# Substitutions in a minibinder against a cytochrome c domain-containing protein

The target is a cytochrome c domain-containing protein.

Target sequence: MPLHERARAAEYLRTAPVIIALMGHTEDVVDQKFSVMGGSALHSDGTYYWRRDTAEYVETYGTRLPSAFMEHGGRTDWHAPSLTDEEIMDIDDFFMSLRTQG

Starting binder sequence: MLSEEIKKEIEKAAEQYKKKIKEDGEMQIFPLKKNPTKEQRELFAYAINALDEVEDEKEEDELMISVMKLLN

A model of the two together, with the target as the first chain:
């Protein structure tokens, strides 16, 4: 990933709403340069979702993101969308509804 | 018996996810799908309920990777 785009993409990934929050640390699998508190937590912009530690890999190594996501982020100039409270609740309800009786 | 098979799938999914980062230099970002299949719902429910019992950070990490992949 180009350096000029790396920081903007990382900020986008960090600032999108958290939809599943966790406290456990995840470890850098590339060169052990970082550990992320809550690294397995999920963020979403309403269209995609990803792990919290994704931003650290992008910023630290320039790790590639899928081309569809790069096009998506480019369309918004890497500004995380302002999701309404209803949109966030719909995403959260979706994940919670999957926890029905097992 | 079901948890043993799901455990293997969780470990496999986690290994594949981490291998893409380490070896291919590629992160996975998944589209939100609004209509999961019945099988996906059941596997997701099992995985999320297992999170309530997990305190080990490695197990938590692997379970969350499998949650992402089960919906895709």
């Amino acid at each position: 990933m180009p350096l000029h785009e790396r920081a903007r993409a990382a900020e986008y990934l960090r600032t999108a709403p958290v939809i599943i929050a966790l406290m456990g640390h995840t470890e850098d699998v590339v060169d052990q340069k970082f550990s992320v508190m809550g690294g397995s937590a999920l963020h979403s912009d309403g269209t995609y979702y990803w792990r919290r530690d994704t931003a650290e890999y992008v910023e630290t190594y320039g790790t590639r993101l899928p081309s569809a996501f790069m096009e998506h982020g480019g369309r918004t100039d890497w500004h995380a969308p302002s999701l309404t409270d209803e949109e966030i609740m719909d995403i959260d309800d979706f994940f919670m509804s999957l926890r029905t009786q097992g | 018996m079901l948890s043993e098979e799901i455990k293997k799938e969780i470990e496999k999914a986690a290994e594949q996810y981490k291998k893409k980062i380490k070896e291919d230099g590629e992160m996975q970002i998944f589209p939100l799908k609004k209509n999961p299949t019945k099988e996906q719902r059941e596997l997701f429910a099992y995985a999320i309920n297992a999170l309530d019992e997990v305190e080990d950070e490695k197990e938590e990490d692997e379970l969350m990777i499998s949650v992402m992949k089960l919906l895709n």

All structures and binding effects described here are computed predictions, and none is a measurement.

## Mutant 1: G to Q at position 25, E to M at 26, E to S at 60

Q: Binder G25 and E26 hold target R64 through a backbone hydrogen bond and a salt bridge, respectively. Binder E60 touches target L22 and bonds to the G24 backbone. If only predicted gains in binding qualify, does this mutant?

A: It doesn't; predicted binding falls sharply, and the starting design remains the running best. No reliable docking emerges. Losing the flexible glycine or either glutamate could be responsible.

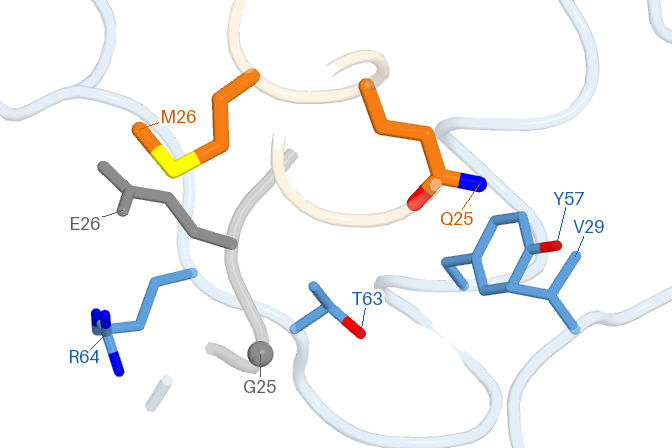
G to Q at position 25 and E to M at 26, overlaid on the earlier pose near target Y57 and R64, with old side chains gray, new ones orange and target residues blue. Throughout, dashed lines are the polar contacts of just the one model drawn; a bond that most other predictions lack is treated as absent in the text.

## Mutant 2: I to V at position 29

Q: Binder loop residue I29 rests against target Y48, W50, P66 and F69. True or false: valine would boost predicted affinity.

A: False; predicted affinity stays level, and isoleucine is kept. Valine reaches the same residues, although binder M27 loses target L65. This largely aromatic patch seems content with either branched hydrophobic side chain.

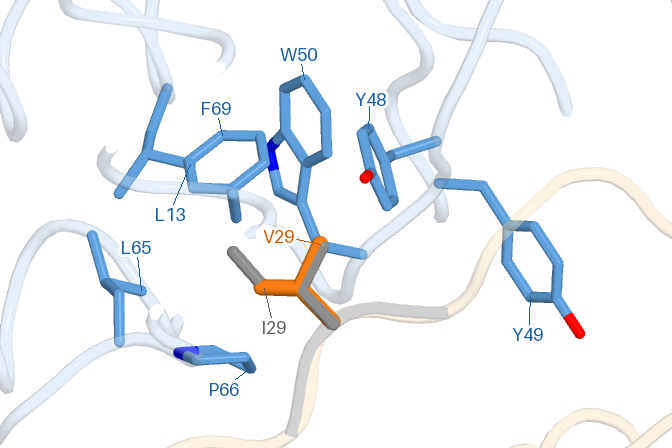
I to V at position 29, with target Y48, W50, P66 and F69.

## Mutant 3: L to K at position 32, E to D at 60, I to L at 65

Q: Binder L32 lies among target G46, T47, Y49, I91 and F95. Binder E60 meets target L22 and G24, and binder I65 meets target R51. Would predicted binding suffer with these substitutions?

A: Yes, predicted binding suffers, and they are dropped. On the binder, K32 keeps the backbone bond to target T47 but otherwise touches only F94, D60 loses its hold, and L65 still meets target R51. A charge in a hydrophobic site and a shortened acid are both plausible causes.

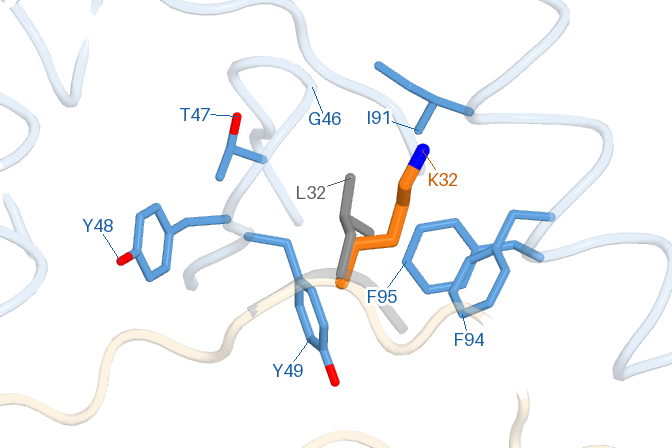
L to K at position 32, with target T47, Y49, I91, F94 and F95.

## Mutant 4: L to I at position 32, K to Y at 34, A to L at 47

Q: Binder L32 occupies the site between target T47 and F95, binder K34 grazes target F94, and binder A47 has no lasting contact. Does this mutant qualify as a predicted gain?

A: It qualifies; predicted binding goes up, and it becomes the running best. Binder I32 keeps the backbone bond to target T47 and now touches Y48 and F94. Binder Y34 leans on target F94 and hydrogen-bonds to the G46 backbone, while binder L47 stays off the target. Tyrosine's ring and hydroxyl plausibly suit this spot, though no substitution is isolated.

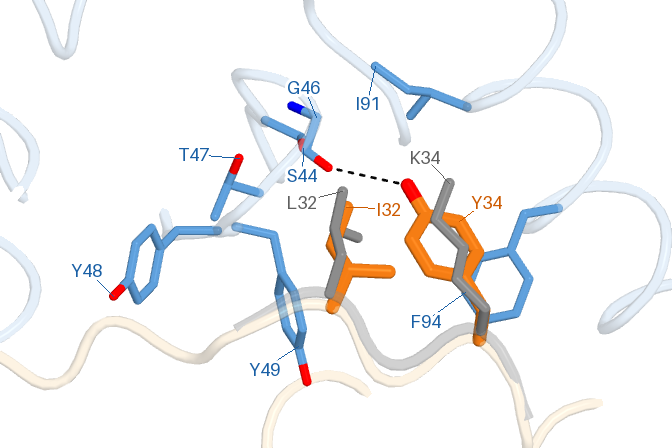
L to I at position 32 and K to Y at 34, with target G46, T47, Y48 and F94.

## Mutant 5: E to H at position 26, P to A at 31, P to F at 36, E to L at 42

Q: On the binder, E26 pairs with target R64, P31 touches target Y48, P36 touches target F94 and L98, and E42 brushes target Q101 and G102. True or false: these substitutions would raise predicted affinity.

A: False; predicted affinity drops steeply, and the mutant is discarded. Its placement on the target is uncertain. Removing the prolines may loosen the binding loop, and histidine is a poor partner for arginine's charge.

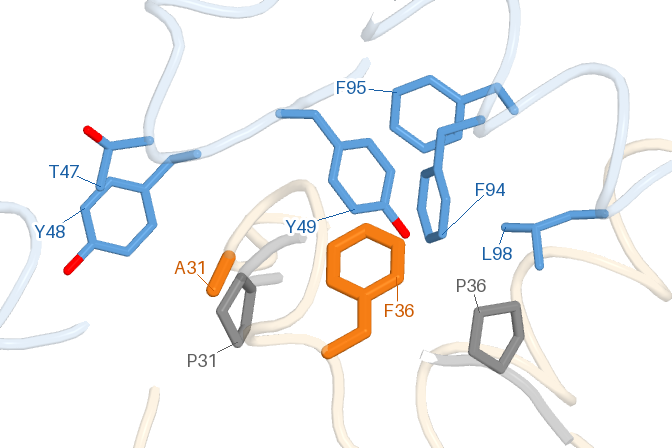
P to A at position 31 and P to F at 36, with target Y48, F94 and L98.

## Mutant 6: Y to H at position 17, K to E at 18, I to V at 29, E to D at 57

Q: Binder Y17 touches target R51, binder K18 touches target V29, and binder I29 sits in the patch around target W50. Binder E57 bonds to both the side chain and backbone of target H25. Would predicted binding suffer?

A: No, predicted binding actually improves, and this becomes the running best. Binder H17 only skims target R51, binder E18 keeps target V29, and binder V29 gives up target L65. Binder D57 retains the bond to the target H25 backbone but not to its side chain. These thinner contacts don't explain the gain, and the valine alone was neutral in mutant 2.

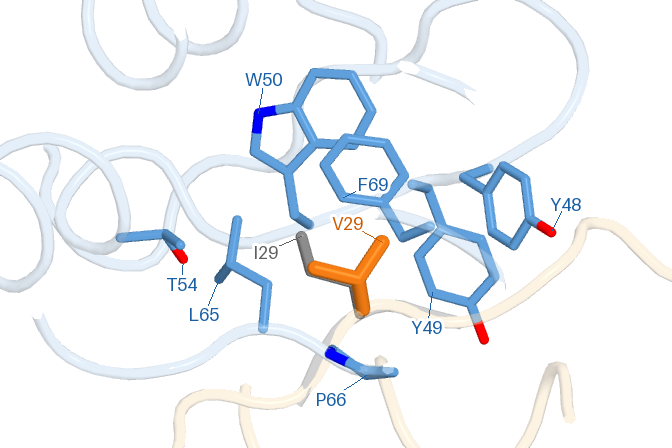
I to V at position 29, with target Y48, W50, L65, P66 and F69.

## Mutant 7: E to R at position 18, L to R at 51, E to S at 60, D to L at 61

Q: Binder E18 touches target V29, and binder L51 grazes target L22. Binder E60 bonds to the target G24 backbone, while binder D61 touches target T26 and forms a salt bridge with R51. Does this mutant make the cut as a predicted gain?

A: It doesn't; predicted binding falls heavily, and the running best stands. The new arginines keep the old contacts, but binder S60 and L61 disengage, and binder D57 loses target G24 and H25. Losing the acidic anchors of the binder's third helix is the likely cause.

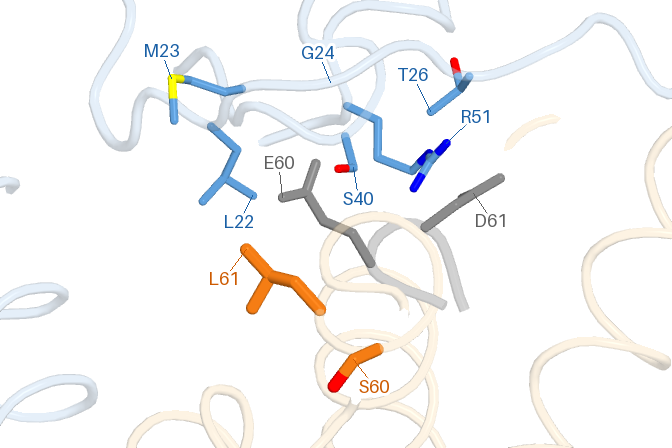
E to S at position 60 and D to L at 61, with target L22, G24, T26 and R51.

## Mutant 8: D to E at position 24

Q: Binder D24, ending the first helix, bonds through its backbone to target R64. True or false: glutamate would boost predicted affinity.

A: False; predicted affinity is about level, so aspartate stays. The bond survives, though binder M27 loses target T63. A backbone bond presumably cares little about the acid's length.

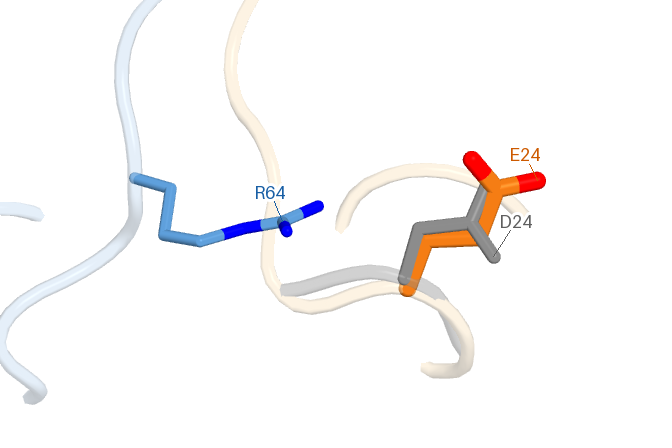
D to E at position 24, beside target R64.

## Mutant 9: H to D at position 17, M to Y at 27, Y to S at 34, L to M at 51

Q: Binder M27 lies against target R51, T54, Y57 and T63, and binder Y34 holds target G46 and F94. Binder H17 and L51 lightly touch target R51 and L22, respectively. Would predicted binding suffer?

A: Yes, predicted binding suffers badly, and nothing is carried forward. Binder Y27 gains hydrogen bonds to target R51 and D53, and binder M51 settles against target L22. However, binder D17 makes no lasting contact, and binder S34 loses the bond to target G46 and most contact with F94. Losing that ring, or crowding position 27, may outweigh the new bonds.

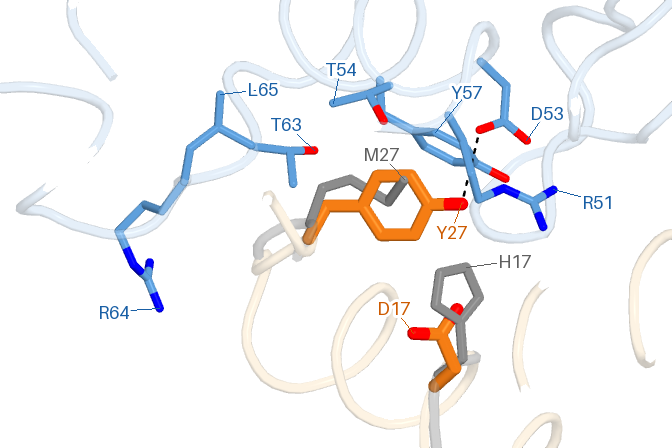
M to Y at position 27 and H to D at 17, with target R51, D53, T54 and Y57.

## Mutant 10: M to L at position 68

Q: Binder M68, in the third helix, touches target L42, Y49 and R51, and its backbone bonds to Y49. Does leucine qualify as a predicted gain?

A: It doesn't; predicted binding goes down, so methionine stays. Leucine touches the same residues but loses the backbone bond, although binder N72 gains a bond to target Y49. Unbranched, flexible methionine probably fits these target strands better.

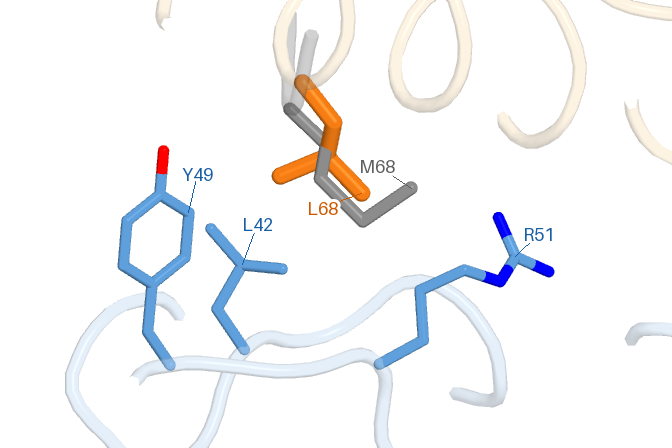
M to L at position 68, with target L42, Y49 and R51.

## Mutant 11: D to Q at position 24, P to W at 31, P to F at 36, N to W at 49

Q: Binder D24 bonds to target R64, binder P31 and P36 touch target Y48 and F94 respectively, and binder N49 skims target R99. True or false: these substitutions would raise predicted affinity.

A: False; predicted affinity falls sharply, and they are dropped. Binder W31 and F36 keep the prolines' partners, but Q24 loses its bond and W49 has no steady partner. Binder I32 and Y34 both leave target F94, and Y34 also loses G46, suggesting that the bulky replacements distort the loop.

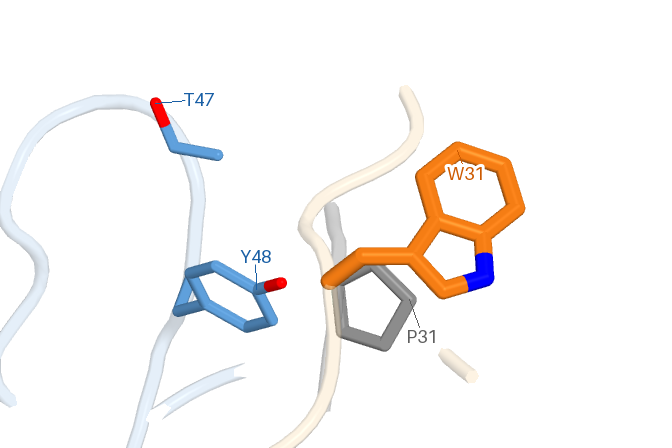
P to W at position 31, with target T47 and Y48.

## Mutant 12: L to V at position 70

Q: Binder L70, late in the third helix, has no lasting contact with the target. If it became valine, would predicted binding suffer?

A: No, predicted binding improves, and this becomes the running best. Valine also stays off the target. Elsewhere, binder I48 replaces M64 against target I20, and binder N72 bonds to target Y49. That bond also appears in the weaker mutants 9 and 10, so the contacts offer no clear explanation.

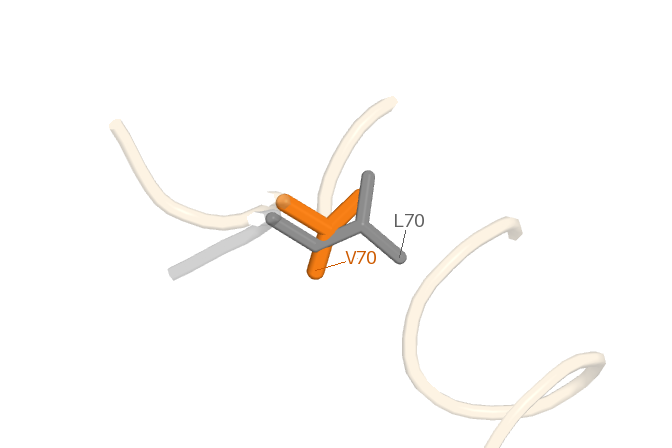
L to V at position 70, with no target residue near enough to draw.

## Mutant 13: E to R at position 18, I to V at 32, I to M at 48, D to E at 57

Q: Binder E18 touches target V29, and binder I32 spans target G46 to Y49 and F94. Binder I48 touches target I20 and R99, and binder D57 holds target G24 and H25. Do these substitutions qualify as a predicted gain?

A: They don't; predicted binding is flat, and the running best stands. Binder R18 and M48 keep their partners, binder V32 trades target Y49 for F95, and binder E57 regains the bond to the target H25 side chain. Each interface role seems preserved, though opposing effects could cancel.

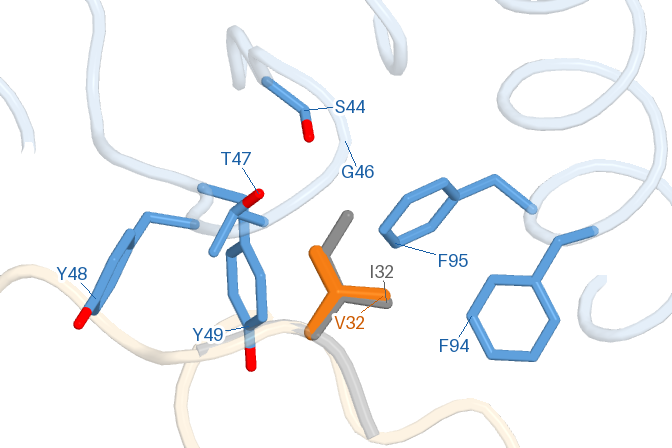
I to V at position 32, with target T47, Y48, Y49, F94 and F95.

## Mutant 14: V to E at position 29, P to Q at 31, R to M at 41, I to L at 48

Q: Binder V29 sits in the patch around target W50, and binder P31 touches target Y48. Binder R41 lies along target L98 and Q101, and binder I48 meets target I20 and R99. True or false: this mutant would have higher predicted affinity.

A: False; predicted affinity plunges, and the mutant is discarded. The model cannot place it convincingly. Burying glutamate in a hydrophobic patch is a likely culprit, though the other substitutions may contribute.

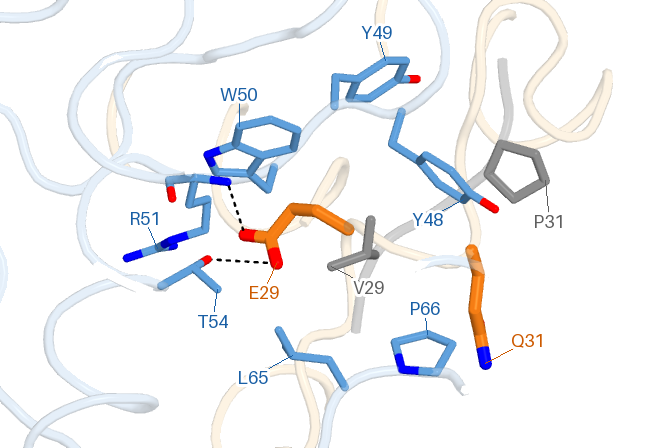
V to E at position 29 and P to Q at 31, with target Y48, W50 and P66.

## Mutant 15: P to A at position 36

Q: Binder loop residue P36 rests on target F94. If it became alanine, would predicted binding suffer?

A: Yes, predicted binding suffers, so proline stays. Alanine loses target F94, and binder I32 loses target Y49. Proline probably supplies both a surface for the aromatic ring and a stiff loop, consistent with the poor showing of both mutants with phenylalanine here.

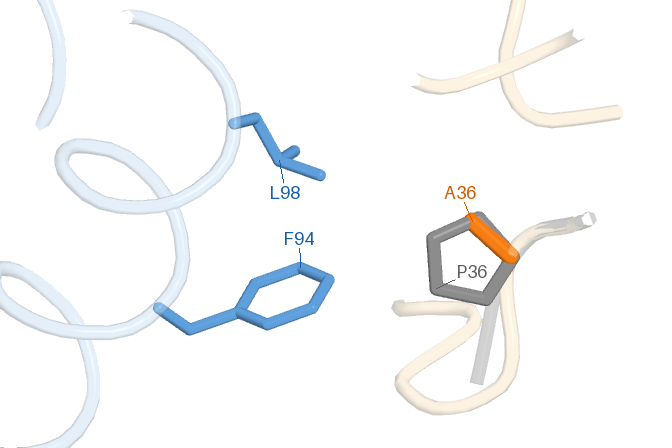
P to A at position 36, with target F94 and L98.

## Mutant 16: I to V at position 21

Q: Binder I21, in the first helix, touches target V29 and Y57. Does valine qualify as a predicted gain?

A: It doesn't; predicted binding is essentially unchanged, and isoleucine is kept. Valine reaches the same partners, so the extra carbon appears dispensable.

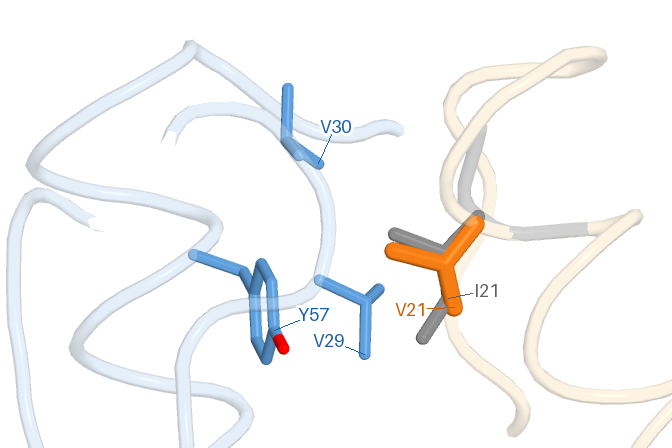
I to V at position 21, with target V29, V30 and Y57.

## Mutant 17: Y to V at position 34, R to S at 41, E to S at 42, D to N at 57

Q: Binder Y34 holds target G46 and F94, and binder R41 touches target L98 and Q101. Binder E42 has no steady partner, while binder D57 bonds to the target H25 backbone. True or false: these substitutions would boost predicted affinity.

A: False; predicted affinity goes down, and they are dropped. Binder V34 only grazes target F94, binder S41 loses target L98, and binder S42 brushes target Q101. Binder N57 loses the bond to target H25. Reduced packing and lost hydrogen bonds probably share the blame.

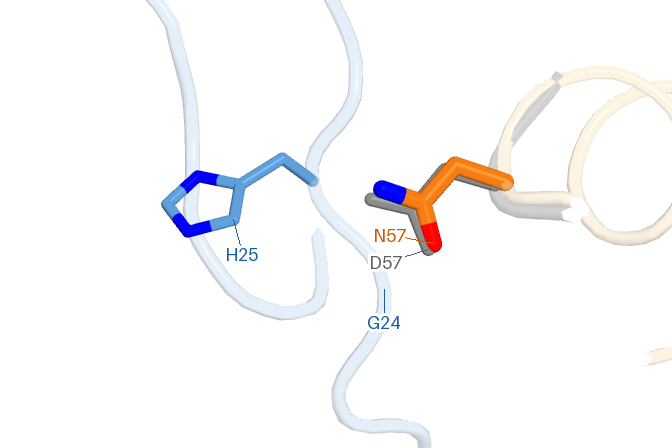
D to N at position 57, with target G24 and H25.

## Mutant 18: I to M at position 32, K to L at 33, A to F at 45, I to V at 48

Q: Binder I32 spans target G46 to Y49 and F94, and binder K33 skims target F94. Binder A45 lightly touches the target around R99, and binder I48 meets target I20 and R99. Would predicted binding suffer?

A: Yes, predicted binding declines, and the running best stands. Binder M32 trades target G46 for F95, binder L33 still skims target F94, and binder F45 presses on target R99 and Q101. Binder V48 loses target I20 and nearly leaves R99. Valine may be too short there, or methionine too flexible at 32.

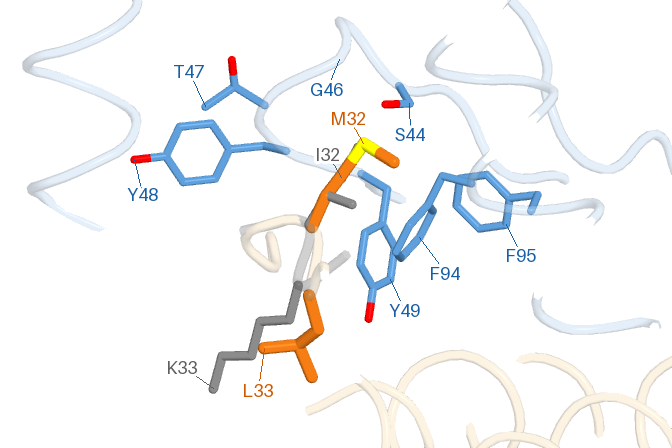
I to M at position 32 and K to L at 33, with target G46, Y48, F94 and F95.

## Mutant 19: F to Y at position 30, I to K at 48, E to T at 60

Q: Binder F30 lies against target Y49 and pairs with its backbone. Binder I48 meets target I20 and R99, and binder E60 holds target L22 and G24. Does this mutant qualify as a predicted gain?

A: It doesn't; predicted binding falls steeply, and the running best stands. Binder Y30 keeps the old contacts, but binder K48 puts a positive charge beside target R99, and binder T60 loses the bond to target G24. Repulsion and the missing glutamate are the likely causes.

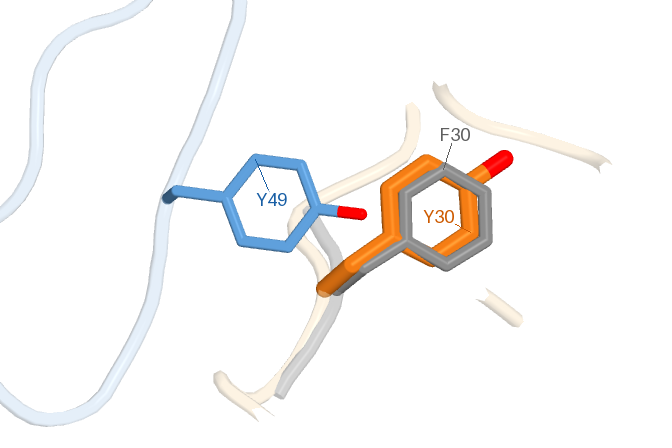
F to Y at position 30, beside target Y49.

## The overall best

Mutant 12 is the overall best, with a confidently modelled interface and far better predicted binding than the start. It carries H17, E18, V29, I32, Y34, L47, D57 and V70, accumulated from mutants 4, 6 and 12.

Final binder sequence: MLSEEIKKEIEKAAEQHEKKIKEDGEMQVFPIKYNPTKEQRELFAYLINALDEVEDDKEEDELMISVMKVLN

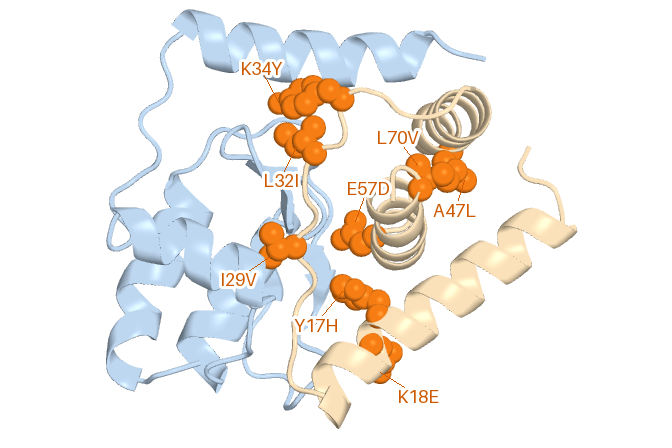
The final complex, with the target pale blue, the binder pale orange and side chains that differ from the start as orange spheres.

## What this target wants from a binder

The predictions favor a binder loop, positions 25 to 36, whose backbone pairs with target R64, Y49 and T47. They favor isoleucine or valine at 29, against target Y48 and W50, a branched hydrophobic residue at 32, and tyrosine at 34, reaching target G46 and F94. The better designs also keep G25, M27, an aromatic residue at 30 and prolines at 31 and 36.

Acids are favored at binder position 26 for target R64, at 61 for target R51, and at 57 and 60 for the target backbone at H25 and G24. Either acid seems to serve at 57, but every mutant replacing E60 fares worse. On the binder's helices, the predictions favor methionine at 68, isoleucine or methionine at 48, isoleucine or valine at 21, and valine at 70.

They disfavor charges at binder positions 29 and 32, lysine beside target R99, small residues at 34 and replacement of the loop prolines. Of these preferences, only those at 21, 36, 68 and 70, and the tolerance of valine at 29, rest on single substitutions; the others are inferred from contacts and combined changes.